# Side-chain swaps in a minibinder against ribosomal protein uS9

This site on bacterial small ribosomal subunit protein uS9 poses a mixed chemical problem. Its strands display greasy side chains, which favor burial, beside arginines, which need water or polar partners. A helical minibinder of 93 residues has to accommodate both.

Target sequence: MGVWHRFGGKRGEKVATTAVYWGTGRRKEAVARVRLIPGDGRIIINGRPMEEYFPTIAQRAEVERPLKVTGTLGKYDVLARVGGGGISGQAGAVRHGIARALLRVDESYRKPLKQAGLLTRDPRVKERRKYGLKKARKAPQFSKR

Starting binder sequence: PKVSEEMYNLADEQWSIMEKMVEKGEPQSIAYHITKTFVKLETGTGTEEDIDSVIETLKKAKAKAKGEIKEAYQQLIELNEKSKEAWREFRAQ

Folding the sequences together gives this model.
């Protein structure tokens, strides 16, 4: 009973159960419907392996980001149906959907996902706010040198 | 591809129904069974028996259900029967 409960505490993280975790993601006109199930880390997009559907390394890295920042890469199979927009927008939509599905796996993922900007539909909007008034718009205050 | 476009469309419909049913308290294990079976078919390791097993699970769940949930299980059964027929036709080519 004792040690098994400590080990069972890891099982209580809802990672290794018979469950499906849904997430919808959006980027521009692209919409992705994502499902995560416990598995071996397969990522299937519109019925094709991710490496075939998203040809560039940048697009594939984009899709994997939510899994990397939560430490879950290789633990879930990802099945996504994505439509609309272009291929680049679709990669962003899938990324967003994976991030939202991961919140259903464990709410503790919210903080790292939010800090990485993965819970917003358009991370460039957030990055633009980050640069704006704090630095560039302070030029009247720092106009020296 | 190991499954037809029709089977993908049927799977999408099933997932939409199951997402709503799980939100209303129906078991995740049924959604998992449906999804895992589609993954097996899509990767070439699934069989018609896997689809039949899903249908049996849905029939048992339907027998215990009432109202809208019962109708939803019936819809899932019908979608899986259509998916089985579509897979037979796809495999025959």
């Amino acid at each position: 009973m004792g040690v098994w409960h400590r080990f069972g505490g890891k099982r209580g993280e809802k990672v290794a159960t018979t469950a499906v975790y849904w997430g919808t993601g959006r980027r521009k006109e692209a919409v992705a419907r994502v499902r995560l199930i416990p598995g071996d880390g397969r990522i299937i997009i519109n019925g094709r392996p991710m490496e075939e559907y998203f040809p560039t390394i940048a697009q594939r890295a984009e899709v994997e980001r939510p899994l990397k920042v939560t430490g879950t890469l290789g633990k879930y199979d990802v099945l996504a149906r994505v439509g609309g927009g272009g291929i680049s927008g679709q990669a962003g939509a899938v990324r967003h959907g994976i991030a939202r599905a991961l919140l259903r796996v464990d709410e503790s993922y919210r903080k790292p996902l939010k800090q990485a900007g993965l819970l917003t539909r358009d991370p460039r909007v957030k990055e633009r706010r980050k640069y704006g008034l704090k630095k560039a718009r302070k030029a009247p205050q720092f106009s020296k040198r | 591809p190991k499954v037809s476009e029709e089977m993908y469309n049927l799977a999408d419909e099933q997932w939409s129904i199951m997402e709503k049913m799980v939100e209303k308290g129906e078991p995740q294990s049924i959604a998992y069974h449906i999804t895992k079976t589609f993954v097996k078919l899509e990767t070439g390791t699934g069989t018609e028996e896997d689809i039949d097993s899903v249908i049996e699970t849905l029939k048992k769940a339907k027998a215990k259900a009432k109202g809208e949930i019962k109708e939803a299980y019936q819809q899932l059964i019908e979608l899986n029967e259509k998916s089985k027929e579509a897979w037979r036709e796809f495999r025959a080519q």

All structures and binding outcomes here come from computation, and none has been measured. The binder's first helix runs past target W22, R35, R81 and R104, while its second covers target V20, I37, I44 and L79. Each trial makes swaps in the working design, meaning the best binder so far, and is compared with it. Residues belong to the binder unless marked as the target's.

1. W15K replaces a first-helix tryptophan that rests against target R35. The variant is inferior by the score. Its pose is uncertain, so repulsion between the lysine and nearby target arginines is only a possible reason.

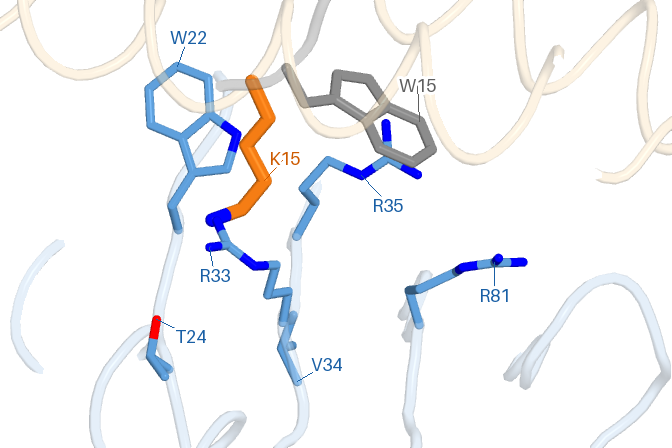
W15K near target W22 and R35, with the old side chain gray, the new one orange and target residues blue. These views use one predicted model apiece and draw its polar contacts as dashes; some don't hold up in repeat predictions, and the text doesn't count them.

2. D12S, M18L and Q28H come together. D12 forms a salt bridge with target R81, M18 grazes target W22, and Q28 meets target A19 while hydrogen-bonding to the target's V20 backbone. By the score, the result is inferior. No reliable pose emerges, and no single swap can be blamed.

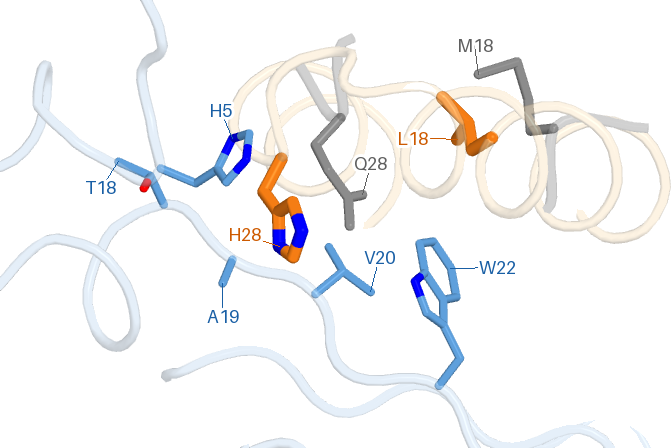
Q28H and M18L beside target A19, V20 and W22.

3. W15S puts a small hydroxyl side chain where tryptophan lies against target R35. This is far superior by the score and becomes the working design. S15 still touches target R35 and hydrogen-bonds to target W22, although A31 loses contact with that ring. A polar partner probably suits this spot better than a bulky indole.

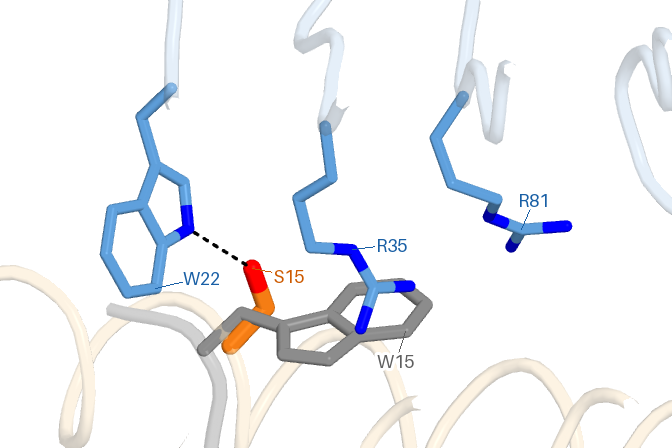
W15S with target W22, R35 and R81.

4. V22I enlarges a side chain touching target W22, and E42Q neutralizes one touching target I44. The pair proves inferior by the score. Both contacts persist, but E19 and E23 lose their salt bridges to target R104, perhaps because the first helix sits differently.

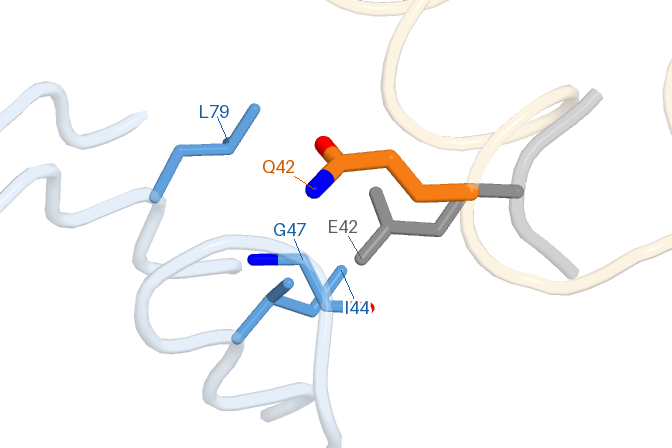
E42Q near target I44, G47 and L79.

5. D12Y, M18W and Q28F introduce aromatic rings. In the working design, D12 pairs with target R33, M18 leans on target W22, and Q28 meets target A19 and V20. The score marks this variant as far inferior. Crowding is plausible, but there is no dependable pose to confirm it.

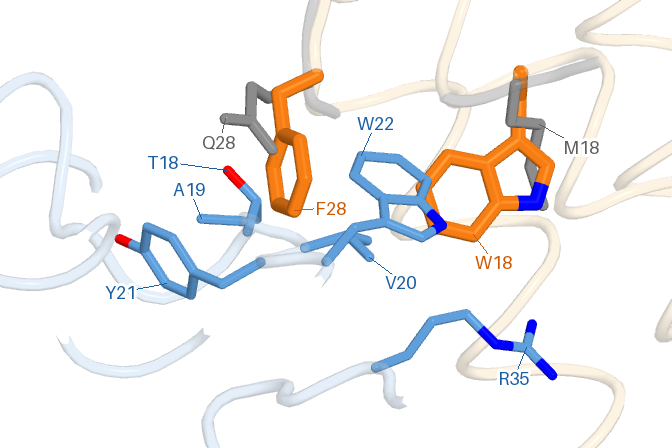
Q28F and M18W, laid onto the earlier design's pose, near target A19, V20 and W22.

6. E5R and E19N remove two acids, one paired with target R81, the other paired with target R104 and lying on target W22. This combination is far inferior by the score. N19 keeps only the ring contact, and R5 finds no steady partner. Losing negative charge against an arginine-rich surface may explain the cost.

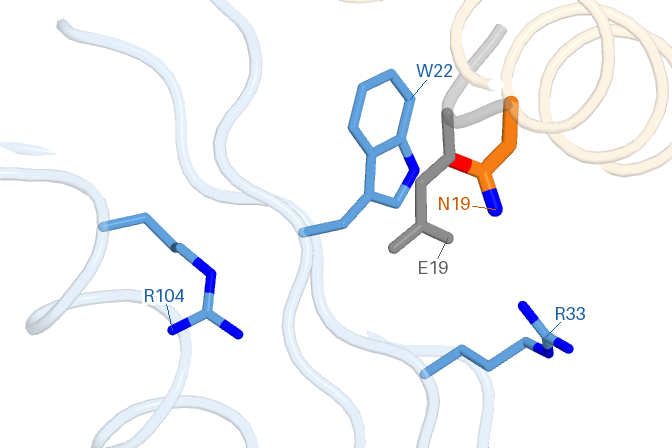
E19N with target W22, R33 and R104.

7. V22F, A31K and E42V alter residues touching target W22, V20 and I44, respectively. By the score, the outcome is far inferior. The binder cannot be placed with confidence; the larger side chains at 22 and 31 might lack room.

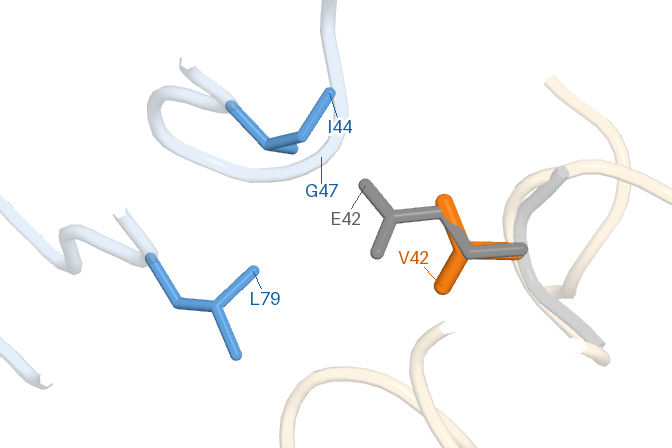
E42V, laid onto the earlier design's pose, beside target I44, G47 and L79.

8. S16T adds a methyl group to a first-helix serine with no steady target contact. The score is essentially unchanged, so S16 stays. T16 hydrogen-bonds to target R33, but such a bond may only replace one with water.

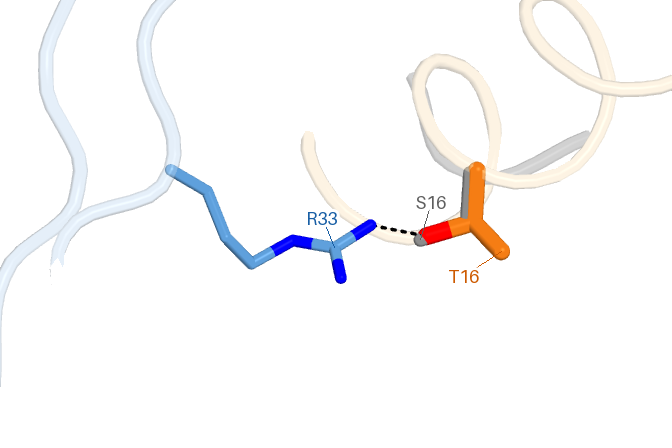
S16T next to target R33.

9. S15E, V22A and E42Q change the serine touching target W22 and R35, the valine on target W22, and the glutamate on target I44. Together they are far inferior by the score. E15 gains a salt bridge to target R35 and Q42 bonds to the target's G47 backbone, but A22 loses contact, and the bridges to target R104 disappear. The losses seem to outweigh the new bonds.

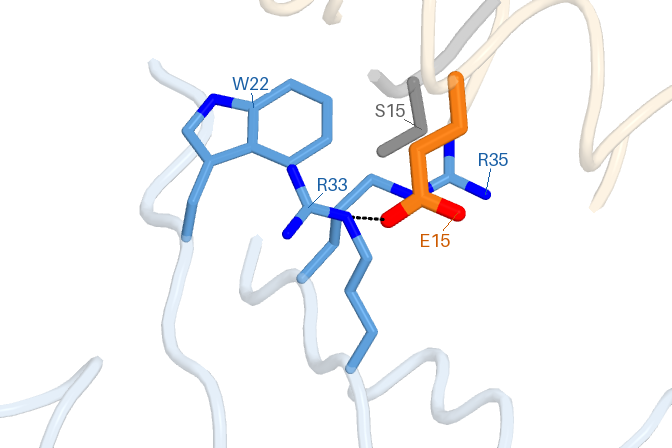
S15E among target W22, R33 and R35.

10. F38H and E42Q lie in the second helix, where F38 has no steady target contact and E42 touches target I44. The variant is far superior by the score, and both swaps are carried forward. H38 and T35 now hydrogen-bond to target R35, Q42 touches target I44 and G47, and D12 pairs with target R81. Surrounding target R35 with polar partners probably helps, although neither swap is tested alone.

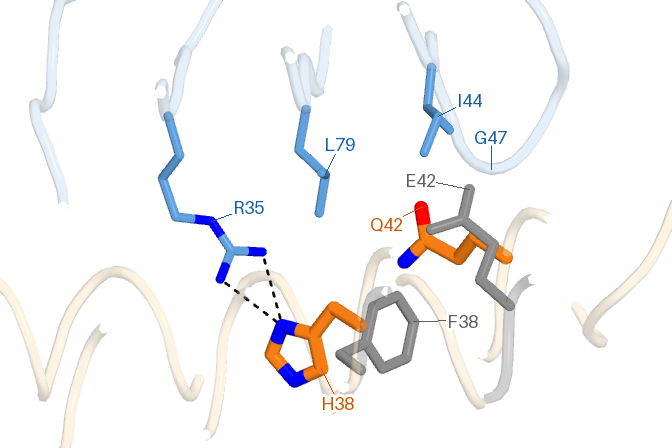
E42Q and F38H with target R35, I44, G47 and L79.

11. T45F places a ring at a loop position that only brushes target R42. The score holds level, and the swap is not kept. F45 hardly reaches the arginine either, so it probably buries little extra surface.

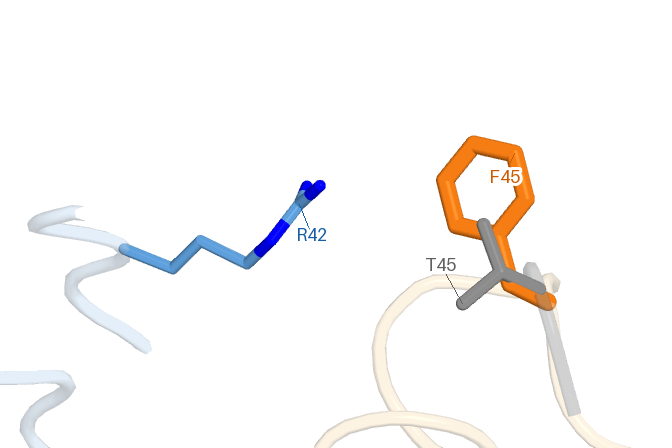
T45F beside target R42.

12. D12N removes the charge from an aspartate paired with target R33 and R81. The two designs are comparable by the score, and D12 remains. N12 lies against target R81 without either salt bridge, while Y8 and N9 lose contact with that arginine. This charge appears dispensable here.

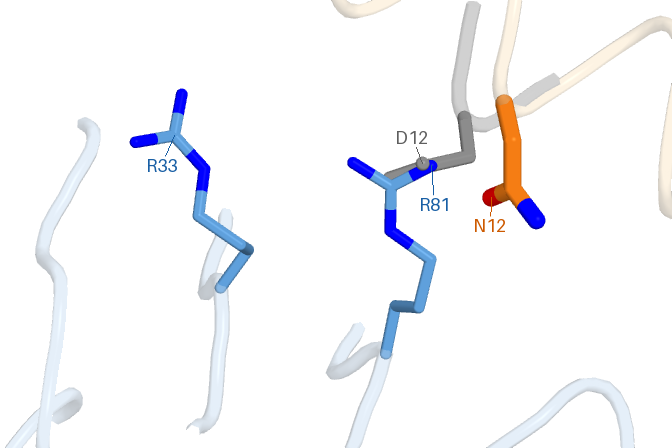
D12N with target R33 and R81.

13. S53D adds an acid in the third helix, where the serine has no lasting target contact. The score barely moves, leaving the working design as it is. D53 also has no partner, which likely explains the indifference.

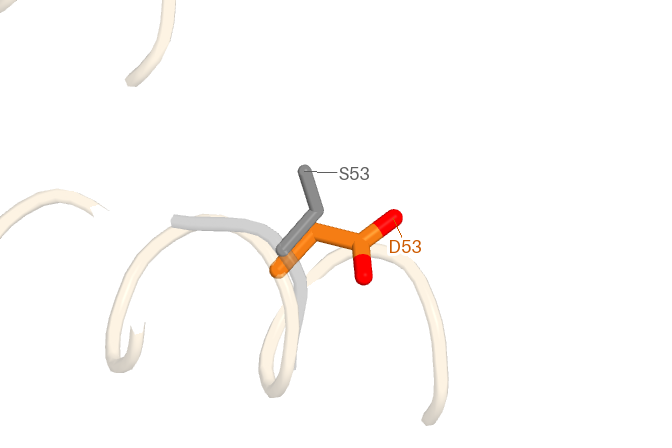
S53D, with no target residue close enough to draw.

14. A11D changes an alanine that grazes target R35, and E19I replaces the glutamate touching target W22 and R104. This pair is far inferior by the score. D11 forms a salt bridge with target R35, but S15 loses its hydrogen bonds and M18 leaves target W22. I19 keeps only the ring contact. Either the lost charge or the disturbed polar network could be responsible.

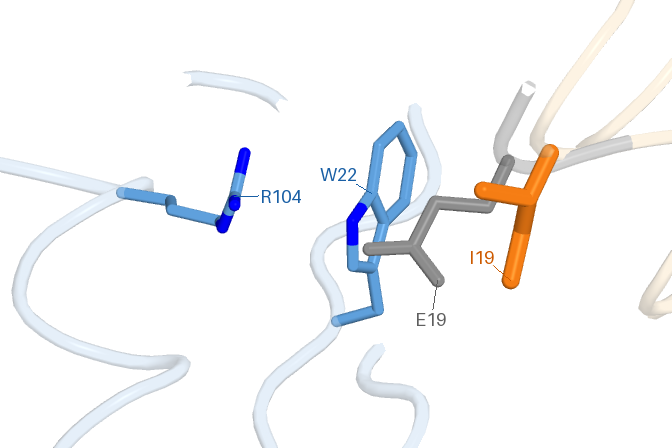
E19I near target W22 and R104.

15. Y8L, E26L and R91Q change a tyrosine lying on target N46 and R81, plus loop and fourth-helix residues without steady target contacts. The result is superior by the score, and all three swaps enter the working design. L8 touches target N46, G47 and R81, E5 regains its bridge to target R81, and Q42 leaves target I44. L26 and Q91 remain unengaged, so a better fit at position 8 is plausible but unproven.

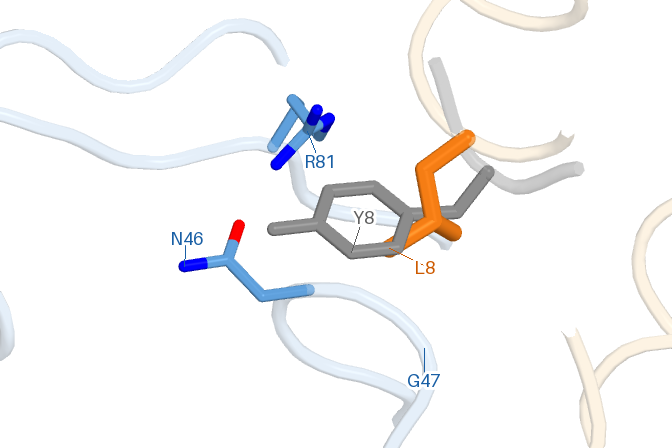
Y8L against target N46, G47 and R81.

16. L10I alters a leucine with no steady target partner, and S29D a serine that skims target T18. By the score this is a tie, and neither is retained. Both positions stay marginal to the interface, and a new bridge from D12 to target R33 brings no evident benefit.

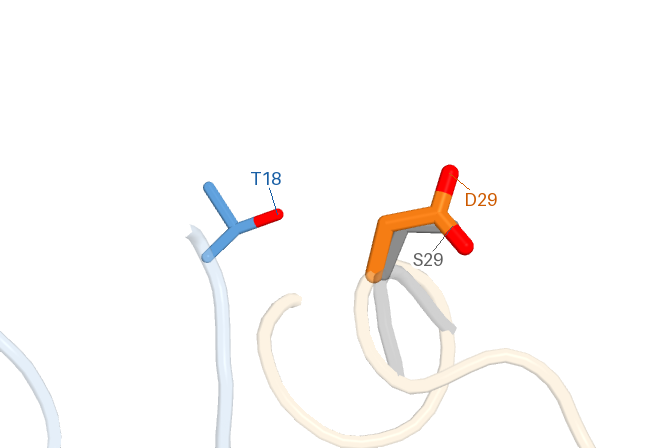
S29D beside target T18.

17. S15H replaces the serine that now hydrogen-bonds to target W22 and R35. The score stays about the same, so serine remains. H15 touches target W22, R33, V34 and R35 and keeps a hydrogen bond to the last, while E19 loses its bridge to target R104. A larger side chain apparently fits if it finds a polar partner.

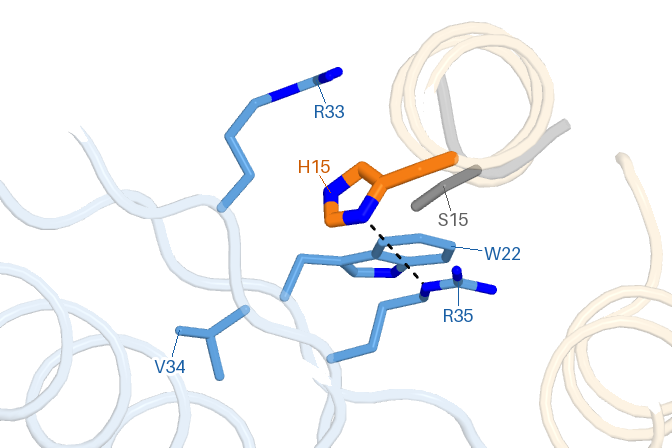
H15, from the swap S15H, among target W22, R33, V34 and R35.

18. S15R, Q28M and V39Y change that same serine, the glutamine bonded to the target's V20 backbone, and a valine on target I44 and L79. The variant is equivalent by the score and is set aside. R15 bonds to the backbone of target G23 and V34 but approaches the positive target R33 and R35. M28 keeps contact without the hydrogen bond, and Y39 extends to target I37, R42 and D77. Gains and penalties may cancel.

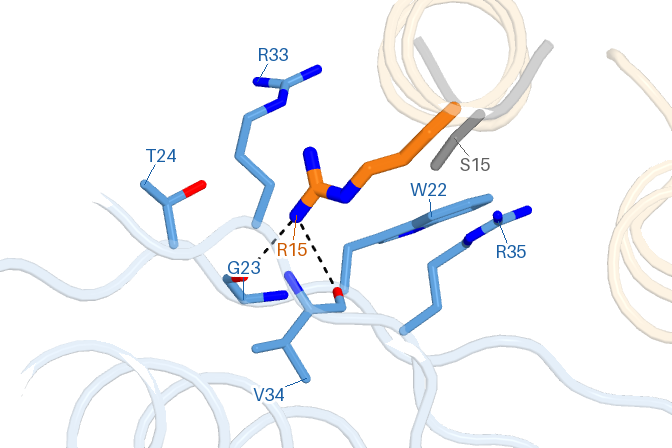
S15R near target G23, R33, V34 and R35.

19. E5R reverses a charge paired with target R81, and Q42F replaces a glutamine touching target G47. There is no appreciable change in the score, and the working design stands. R5 sits near the like charge of target R81, while F42 covers target I44, G47 and L79. Added hydrophobic contact may offset the repulsion.

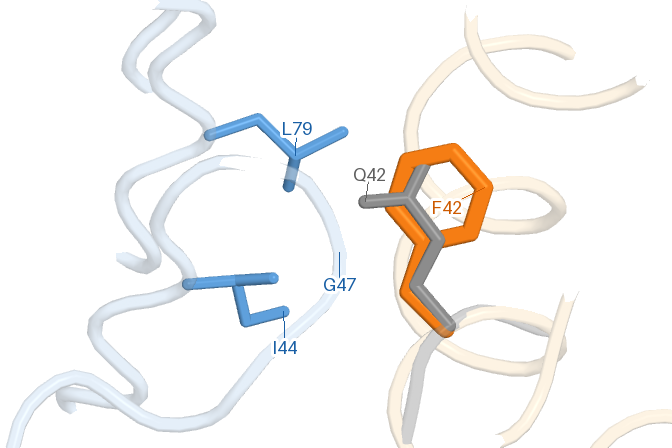
Q42F with target I44, G47 and L79.

The best design overall comes from trial 15 and carries Y8L, W15S, E26L, F38H, E42Q and R91Q. It is far superior to the start by the score, and its interface is predicted with confidence.

Final binder sequence: PKVSEEMLNLADEQSSIMEKMVEKGLPQSIAYHITKTHVKLQTGTGTEEDIDSVIETLKKAKAKAKGEIKEAYQQLIELNEKSKEAWREFQAQ

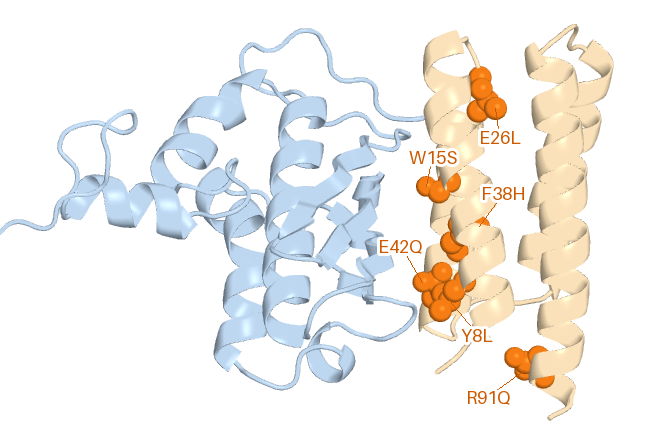
The final complex, with the target pale blue, the binder pale orange and side chains that differ from the start as orange spheres.

The predictions favor neutral hydrogen-bonding partners around target R35, supplied by S15, T35 and H38. The evidence is cleanest at position 15, where serine far outperforms tryptophan and histidine does about as well as serine. Around this polar center, the favored design places M18 and V22 on target W22, A31 on target V20, Y32 on target I37, V39 on target I44 and L79, and L8 beside target N46 and G47. Position 42 carries glutamine, with phenylalanine tolerated in one combination.

The predictions also favor keeping glutamate at 19, near target W22 and R104, although it is only ever changed alongside other swaps, and its salt bridge can lapse without a net cost. The charge at 12 looks optional. They disfavor tryptophan or lysine at 15, and the tested combinations that replace M18, E19 or V22 around target W22, even when new salt bridges form elsewhere.